Scientist: The target is a coenzyme Q-binding protein COQ10 START domain-containing protein from Gordonia: MIHEKYQLAVPAAPEVALAILKDVEGMDAWLRPHLPRWPKITASTWVVERTDDGDPLLVAAKTSALGISDETLTAYRWTPDGVTTTLRSSRVLRSSQSTYAIEETAAGTSLMRVEVSADVKIRLPRILERRMESVQRDFATALQRAFVAEAERRRRR

The starting design is a 65-residue minibinder: SNPFADFFADAIRFAIKYRYRKENGEEDDEDEFELDDDDGSGLQVLRALLLFFLAFIANGFFFFS

In silico complex, binder last:
Amino acid sequence: MIHEKYQLAVPAAPEVALAILKDVEGMDAWLRPHLPRWPKITASTWVVERTDDGDPLLVAAKTSALGISDETLTAYRWTPDGVTTTLRSSRVLRSSQSTYAIEETAAGTSLMRVEVSADVKIRLPRILERRMESVQRDFATALQRAFVAEAERRRRR
Amino acid sequence: SNPFADFFADAIRFAIKYRYRKENGEEDDEDEFELDDDDGSGLQVLRALLLFFLAFIANGFFFFS
């Protein structure tokens, strides 16, 4: 069982942060520059169903590296200031949920709180658990940098 | 430096060690790792570890998937 909580200062208004979250199909473009060149990690994301307001409701993704891929199906539930996600299917994850909550901290800035829980179908050997902690740290850093960069890009428009 | 590549390298080393242990009947008390449908070659172990790597990455991607 994995439980993670983190916060991200976003240099844009809450509506900009929420718009980035809703643009699920655009994620690869703004995230890619912040990932390592090798191994090449790709994610292809598409919306299977939308709400009446046009927001993603059911989202499919294919994540690949080194000739291996995982496909996920995730349900989204939007609120005015965030989203809750629930995993519907995965080859590797038994279950997963996440919550994103965005609040304004000052005019034109936000704080996004993220909580994620997941249960995987197998356990890593202990020697690899420490290595995975480094992977998590680097990936979280890359994701945070990418999100902030995209928020700044959108704010300038 | 690149912990993603480091994980992959360590996963390969683990799979090779796993195959050697299975071929020679040796045990390692510090790690408990079991697979269904294991053929003892290490290839299924490596595949499982790489799938776990992707799930761990995808867990961070729940933000966007």

Where does it sit?

Colleague: Its first helix lies against the target's Trp38 loop and the helix carrying Arg131 and Val135. Its second helix meets a largely hydrophobic site around target Ile41, Ile68, Leu93 and Phe139, followed by a phenylalanine-rich tail. All the structures and outcomes here are computed, and none is measured.

Scientist: What happens with F4L, L50F and L51A?

Colleague: That design comes out behind the start in the prediction. In the first helix, binder Leu4 keeps target Pro39 and Ile41 but loses Pro36, Val135, Asp138 and Phe139. In the second, Phe50 adds target Leu66, while Ala51 trades target Ile68 and Arg91 for Asp70. Lost packing is the likely cost.

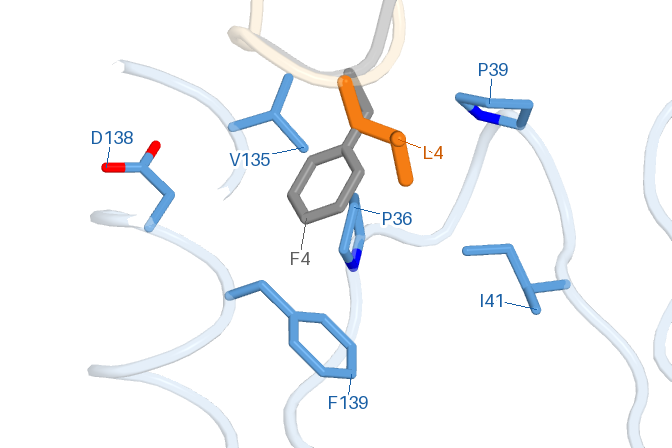
F4L, with the old side chain gray, the new one orange and target residues, including Pro39, Ile41 and Phe139, blue. Each close-up shows one of several predicted models, with close polar atoms joined by dashes; only those that persist from model to model count as bonds in the text.

Scientist: And R47F, L49K and A55Y, all in the second helix?

Colleague: They are computed to be unfavorable, and the binder has no reliable placement. Binder Leu49 had rested on target Pro125 and Leu128, which may suit a charge poorly, and tyrosine may crowd target Val92 and Leu93. Removing binder Arg47 from beside the like-charged target Arg91 does not compensate.

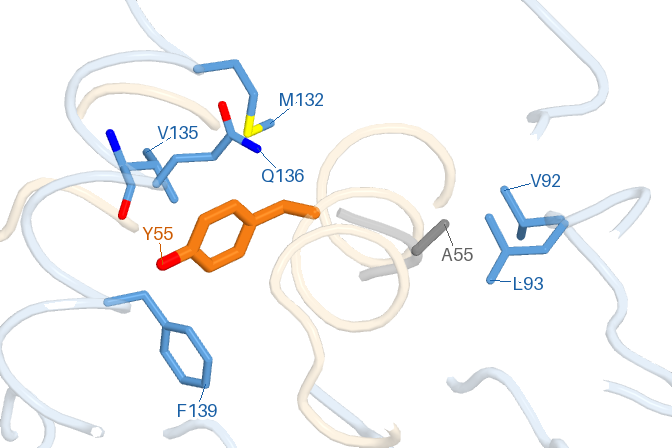
A55Y laid onto the earlier design's pose, with target Val92, Leu93 and Met132.

Scientist: What about F33Y, F53K and F62Q?

Colleague: This design falls far behind in the prediction, with its position uncertain. Binder Phe53 had nestled against target Ile41, Met132 and Val135, so burying lysine there is my main suspect. The loop residues had less contact: Phe33 met target Pro125, and Phe62 only grazed the strands.

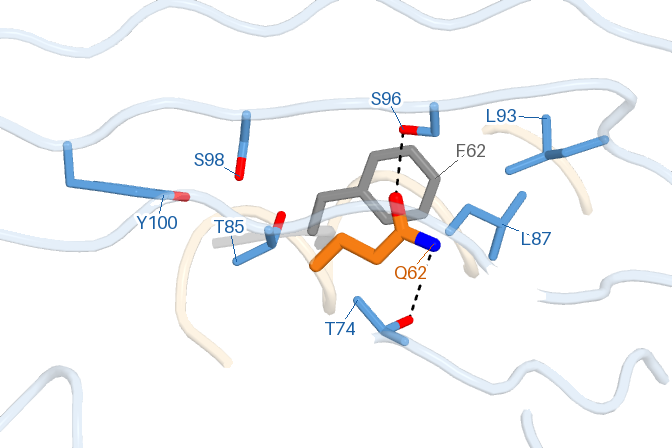
F62Q, with target Thr85, Ser98 and Tyr100.

Scientist: How do A48L and L51Q fare?

Colleague: They come out ahead in the prediction, making this the incumbent, the design that further swaps build on. Binder Leu48 settles against target Ile122, which alanine hardly reached. Gln51 gives up packing against target Ile68 but hydrogen-bonds to Arg91 and the Ser69 backbone, so an amide seems suited to that polar patch.

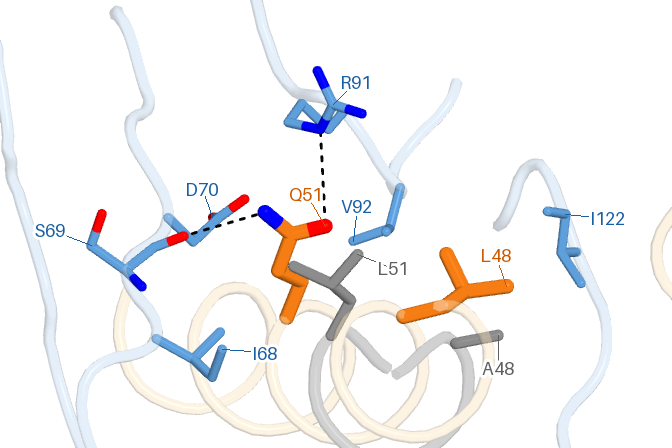
L51Q and A48L, with target Ser69, Arg91 and Ile122.

Scientist: What do A5L, D6P and D31I do?

Colleague: They are computed to be strongly unfavorable, leaving no trustworthy pose. Binder Ala5 had touched target Trp38, Asp6 formed a salt bridge with target Arg131, and loop residue Asp31 hydrogen-bonded to the target's Arg126 backbone. The new side chains cannot make those polar links, and proline may distort the first helix.

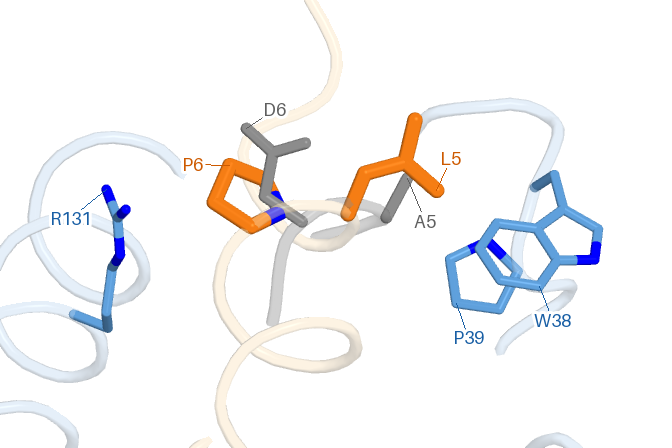
A5L and D6P, with target Trp38, Pro39 and Arg131.

Scientist: And F7I, F53Y and I57F?

Colleague: The prediction puts them far behind, without a dependable structure. Binder Phe7 had covered target Leu128, Arg131 and Met132, while Phe53 and Ile57 faced hydrophobic surface including target Val135 and Phe139. A lost ring, a buried hydroxyl or crowding could each be responsible.

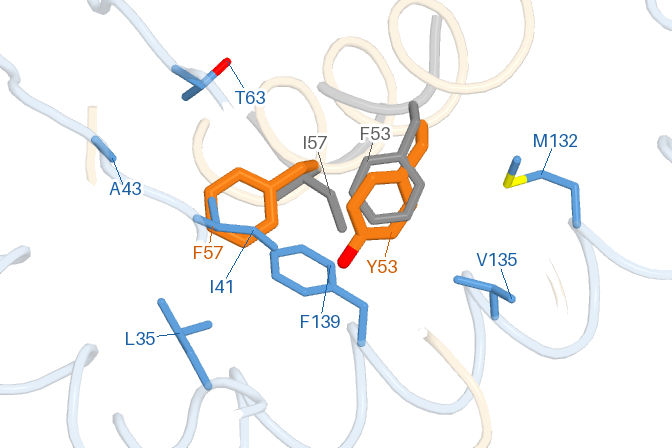
I57F and F53Y, with target Ile41, Val135 and Phe139.

Scientist: What about D31W, L54H and I57W?

Colleague: These are computed to be very unfavorable too, and the placement is unresolved. Binder Leu54 had fitted beside target Thr63 and Ile68, and Ile57 against target Phe139. Rings may not fit there, and binder Asp31's hydrogen bond is again sacrificed.

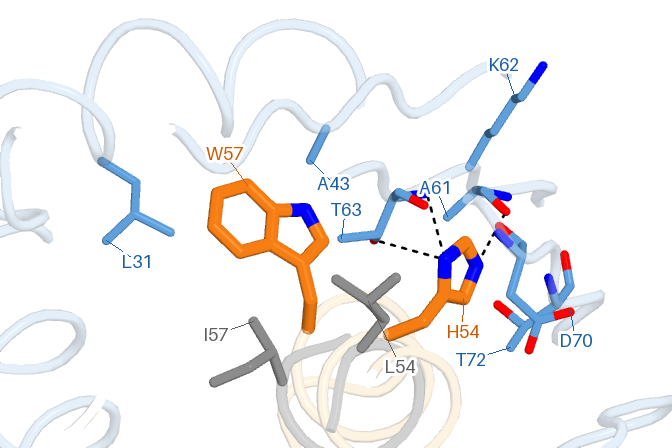
L54H and I57W, with target Ala43, Thr63 and Asp70.

Scientist: Then L50V, F56M and A58Y?

Colleague: This design comes out ahead in the prediction and becomes the incumbent. Binder Ala58 scarcely reached target Thr63, whereas Tyr58 meets it along with Met27, Ile41, Ala43 and Phe139, apparently filling spare room. Val50 keeps target Ile68 and adds Ala65. Met56 retains target Met132 but loses Ile2 and Gln136. The gain belongs to the set.

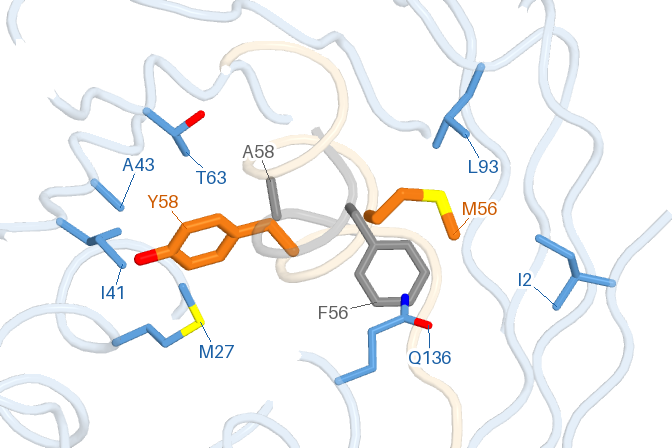
F56M and A58Y, with target Ile2, Met27, Ile41 and Thr63.

Scientist: How about D10M, L49K and F61L?

Colleague: They land far behind in the prediction, with no credible pose. Binder Asp10's salt bridge to target Arg131 goes, as does the Phe61 ring against target Phe139 and Leu143. Lysine again replaces the leucine beside target Leu128, which is suspicious, though that swap is not isolated.

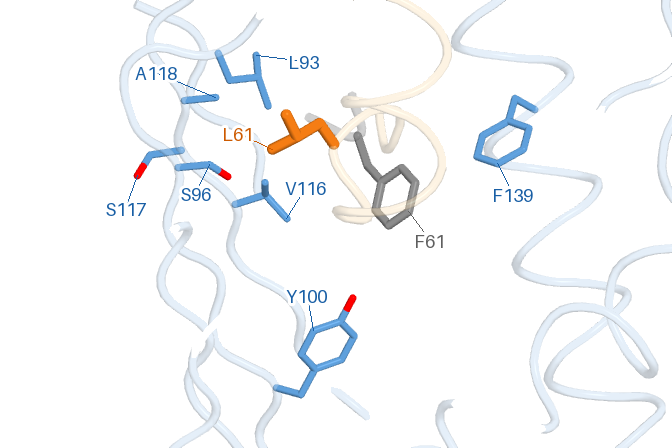
F61L, with target Tyr100, Val116 and Phe139.

Scientist: What comes of L46Y, R47K and A55G?

Colleague: The prediction is about level, so the incumbent stays. Binder Tyr46 gains packing against target Ile68 as Lys47 draws away from it, and Gly55 only brushes target Leu93, where alanine had packed. Small gains and losses may cancel.

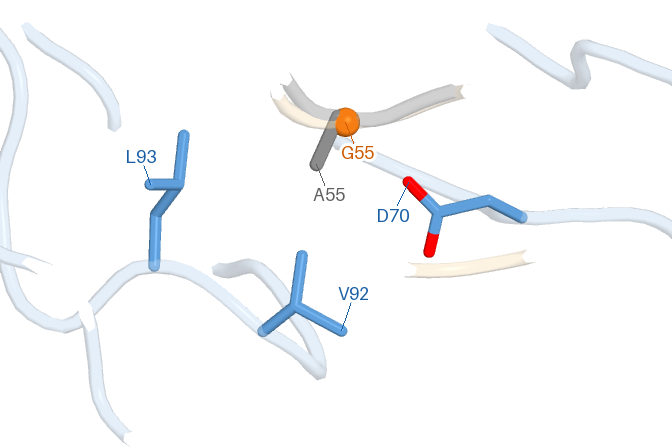
A55G, with target Asp70, Val92 and Leu93.

Scientist: And P3S, Q51L and F62P?

Colleague: They are computed to be roughly neutral and are not kept. Binder Ser3 gains a hydrogen bond to target Asp138, while Leu51 loses the one to target Ser69 and leans on Ile68. In the tail, Pro62 meets target Val116 in place of Ile2, Glu4 and Gln136.

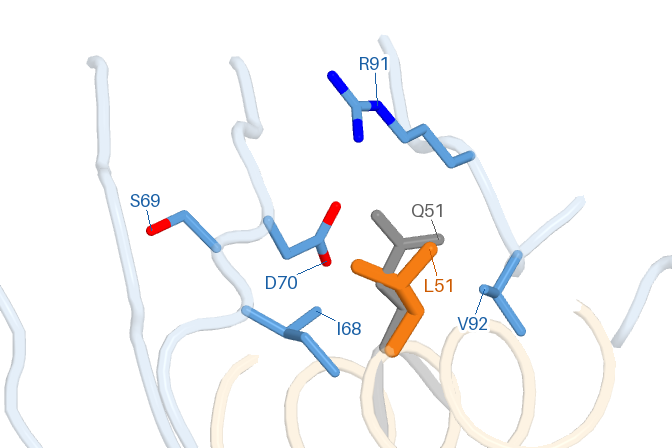
Q51L, with target Ile68, Ser69 and Asp70.

Scientist: What about I12F, F52V and F61G?

Colleague: That design comes out about even, leaving the incumbent in place. Binder position 12 has no lasting contact either way. Val52 loses target Val120 but holds Val92, Ile122 and Leu124, while Gly61 gives up target Phe139 and Leu143. New packing elsewhere, such as binder Ala11 on target Leu128, may compensate.

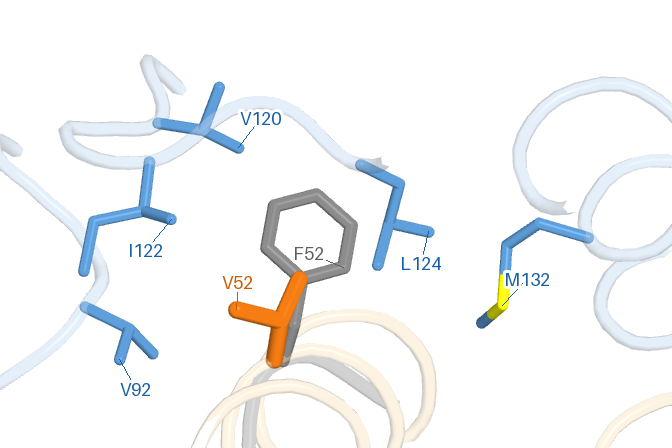
F52V, with target Val92, Val120, Ile122 and Leu124.

Scientist: How do F14Y, L49F and G60V do?

Colleague: They are computed to be favorable, and all carry forward. Binder Val60, ending the second helix, keeps its backbone hydrogen bond to target Gln136 and adds packing with Ile2, Leu93 and Ala118. Phe49 extends from target Leu128 to Leu124 and Pro125, while Tyr14 stays on that proline. Broader hydrophobic coverage plausibly explains the gain.

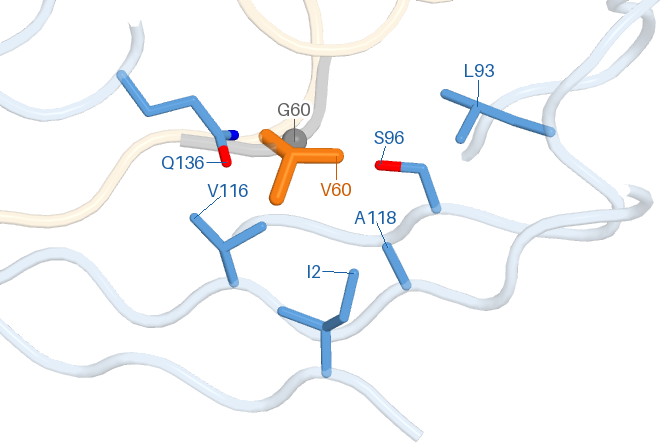
G60V, with target Ile2, Leu93, Ala118 and Gln136.

Scientist: And R19Q, N59H and F61G?

Colleague: The prediction hardly moves, so none is kept. Binder His59 adds a hydrogen bond to target Thr72, perhaps offset by Gly61 leaving target Phe139 and Leu143. Position 19, in the first helix, has no steady partner before or after.

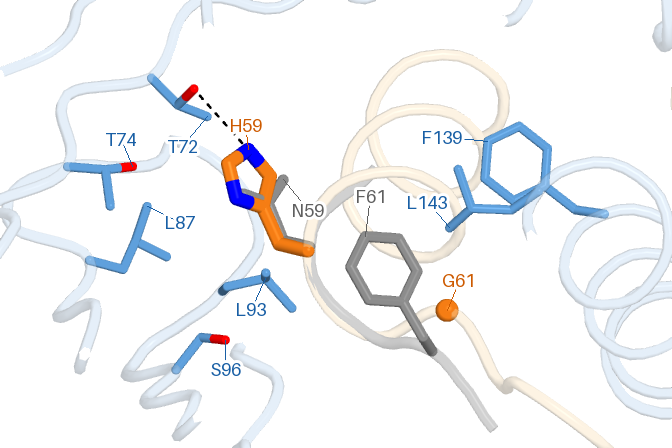
N59H and F61G, with target Thr72, Phe139 and Leu143.

Scientist: What if F61G comes with R47Q?

Colleague: The pair is computed to be about neutral, and the incumbent stands. Binder position 47 only skims target Ile68 and Arg91 with either side chain. Gly61 sheds the same packing with no evident compensation, suggesting that this ring is dispensable.

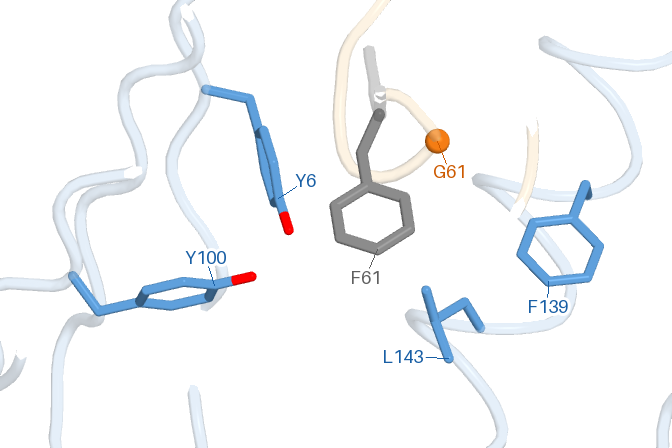
F61G, with target Tyr6, Tyr100, Phe139 and Leu143.

Scientist: What about P3S, D28P and R47Q?

Colleague: Together they come out ahead in the prediction, giving a new incumbent. Binder Ser3 hydrogen-bonds to target Asp138 while keeping Ser134 and Val135. Gln47 rests on target Ile68 and removes a positive charge near Arg91. Loop position 28 stays off the interface. P3S and R47Q each appear in a level design too, so the contacts don't fully explain this gain.

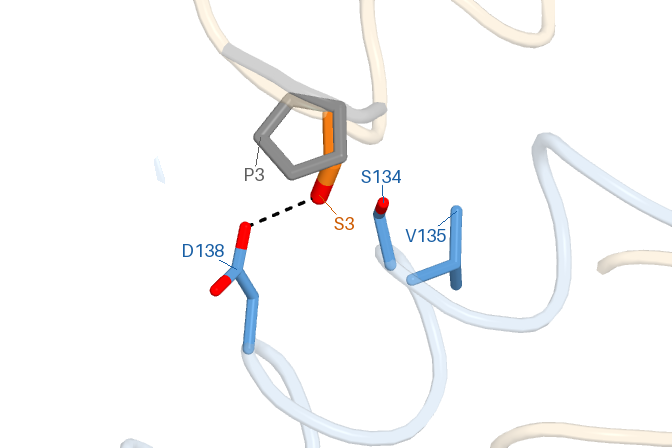
P3S, with target Ser134, Val135 and Asp138.

Scientist: How do F7I and A55L fare?

Colleague: They are computed to be strongly unfavorable, and the binder shifts. Its Ile7 loses target Leu124, Leu128 and Met132 and meets Val135 and Phe139 instead. Leu55 adds target Asp70, while binder Asn2 loses its hydrogen bond to target Trp38. The missing ring or the extra bulk at 55 could drive the displacement.

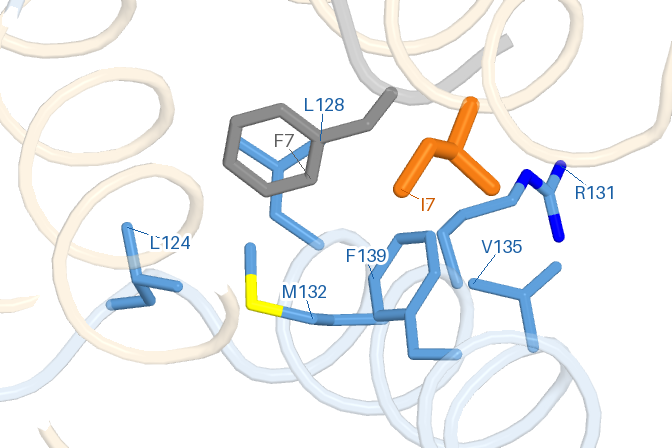
F7I, with target Leu124, Leu128, Arg131 and Met132.

Scientist: And F52S, V60F and F61G?

Colleague: This design roughly ties in the prediction and is not adopted. Binder Ser52 retains only target Leu124 from a broad hydrophobic patch, Phe60 trades target Leu93 for Val116, and Gly61 leaves target Met132, Val135 and Gln136. The contacts don't explain why this costs so little.

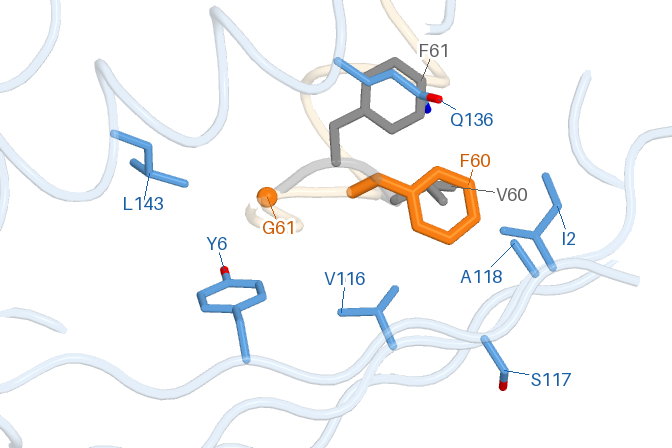
V60F and F61G, with target Ile2, Val116, Ala118 and Gln136.

Scientist: What happens with L48Y, A55P and F64L?

Colleague: They come out far behind in the prediction. Binder Pro55 trades target Leu93 for Asp70 and Val92 and, lacking a backbone amide hydrogen, may disrupt the second helix. Tyr48 loses target Arg91, and tail residue Leu64 loses target Tyr6 and Ala140, so the blame may be shared.

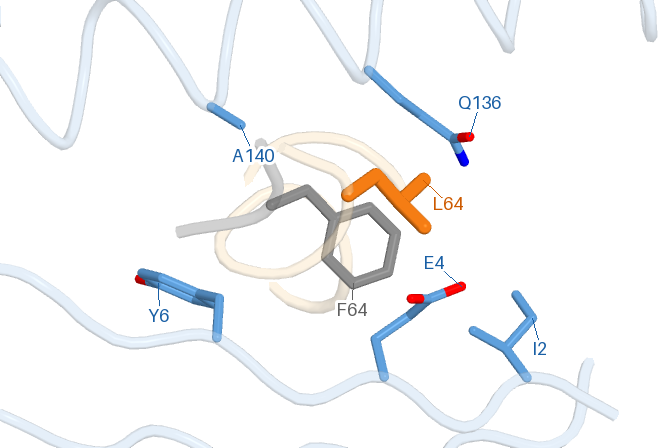
F64L, with target Glu4, Tyr6 and Ala140.

Scientist: Which design is best overall?

Colleague: The incumbent carrying P3S, F14Y, D28P, R47Q, A48L, L49F, L50V, L51Q, F56M, A58Y and G60V. It comes out far ahead of the start in the prediction, with a confidently modelled interface: SNSFADFFADAIRYAIKYRYRKENGEEPDEDEFELDDDDGSGLQVLQLFVQFFLAMIYNVFFFFS

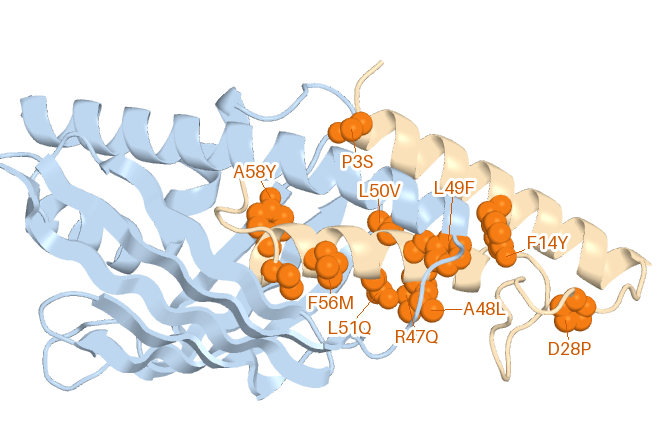
The final complex, with the target pale blue, the binder pale orange and side chains that differ from the start as orange spheres.

Scientist: So what does this target want from a binder?

Colleague: The predictions favor a snug hydrophobic core with polar partners at its edges, though the swaps come in groups, so individual roles are inferred. In the first helix, they favor aromatic Phe4 and Phe7, acidic Asp6 and Asp10 facing target Arg131, and Ser3 beside target Asp138. In the second, they favor hydrophobic side chains at 48, 49, 53, 54, 57 and 60, tyrosine at 58, a small residue at 55, and neutral glutamines at 47 and 51 near target Arg91. Binder Phe52 and Phe61 appear replaceable despite their contacts.

Designs fare worse in the predictions when they include lysine at 49 or 53, proline at 6 or 55, bulky residues at 55, rings at 54 or 57, or smaller replacements for the phenylalanines at 4, 7 and 64.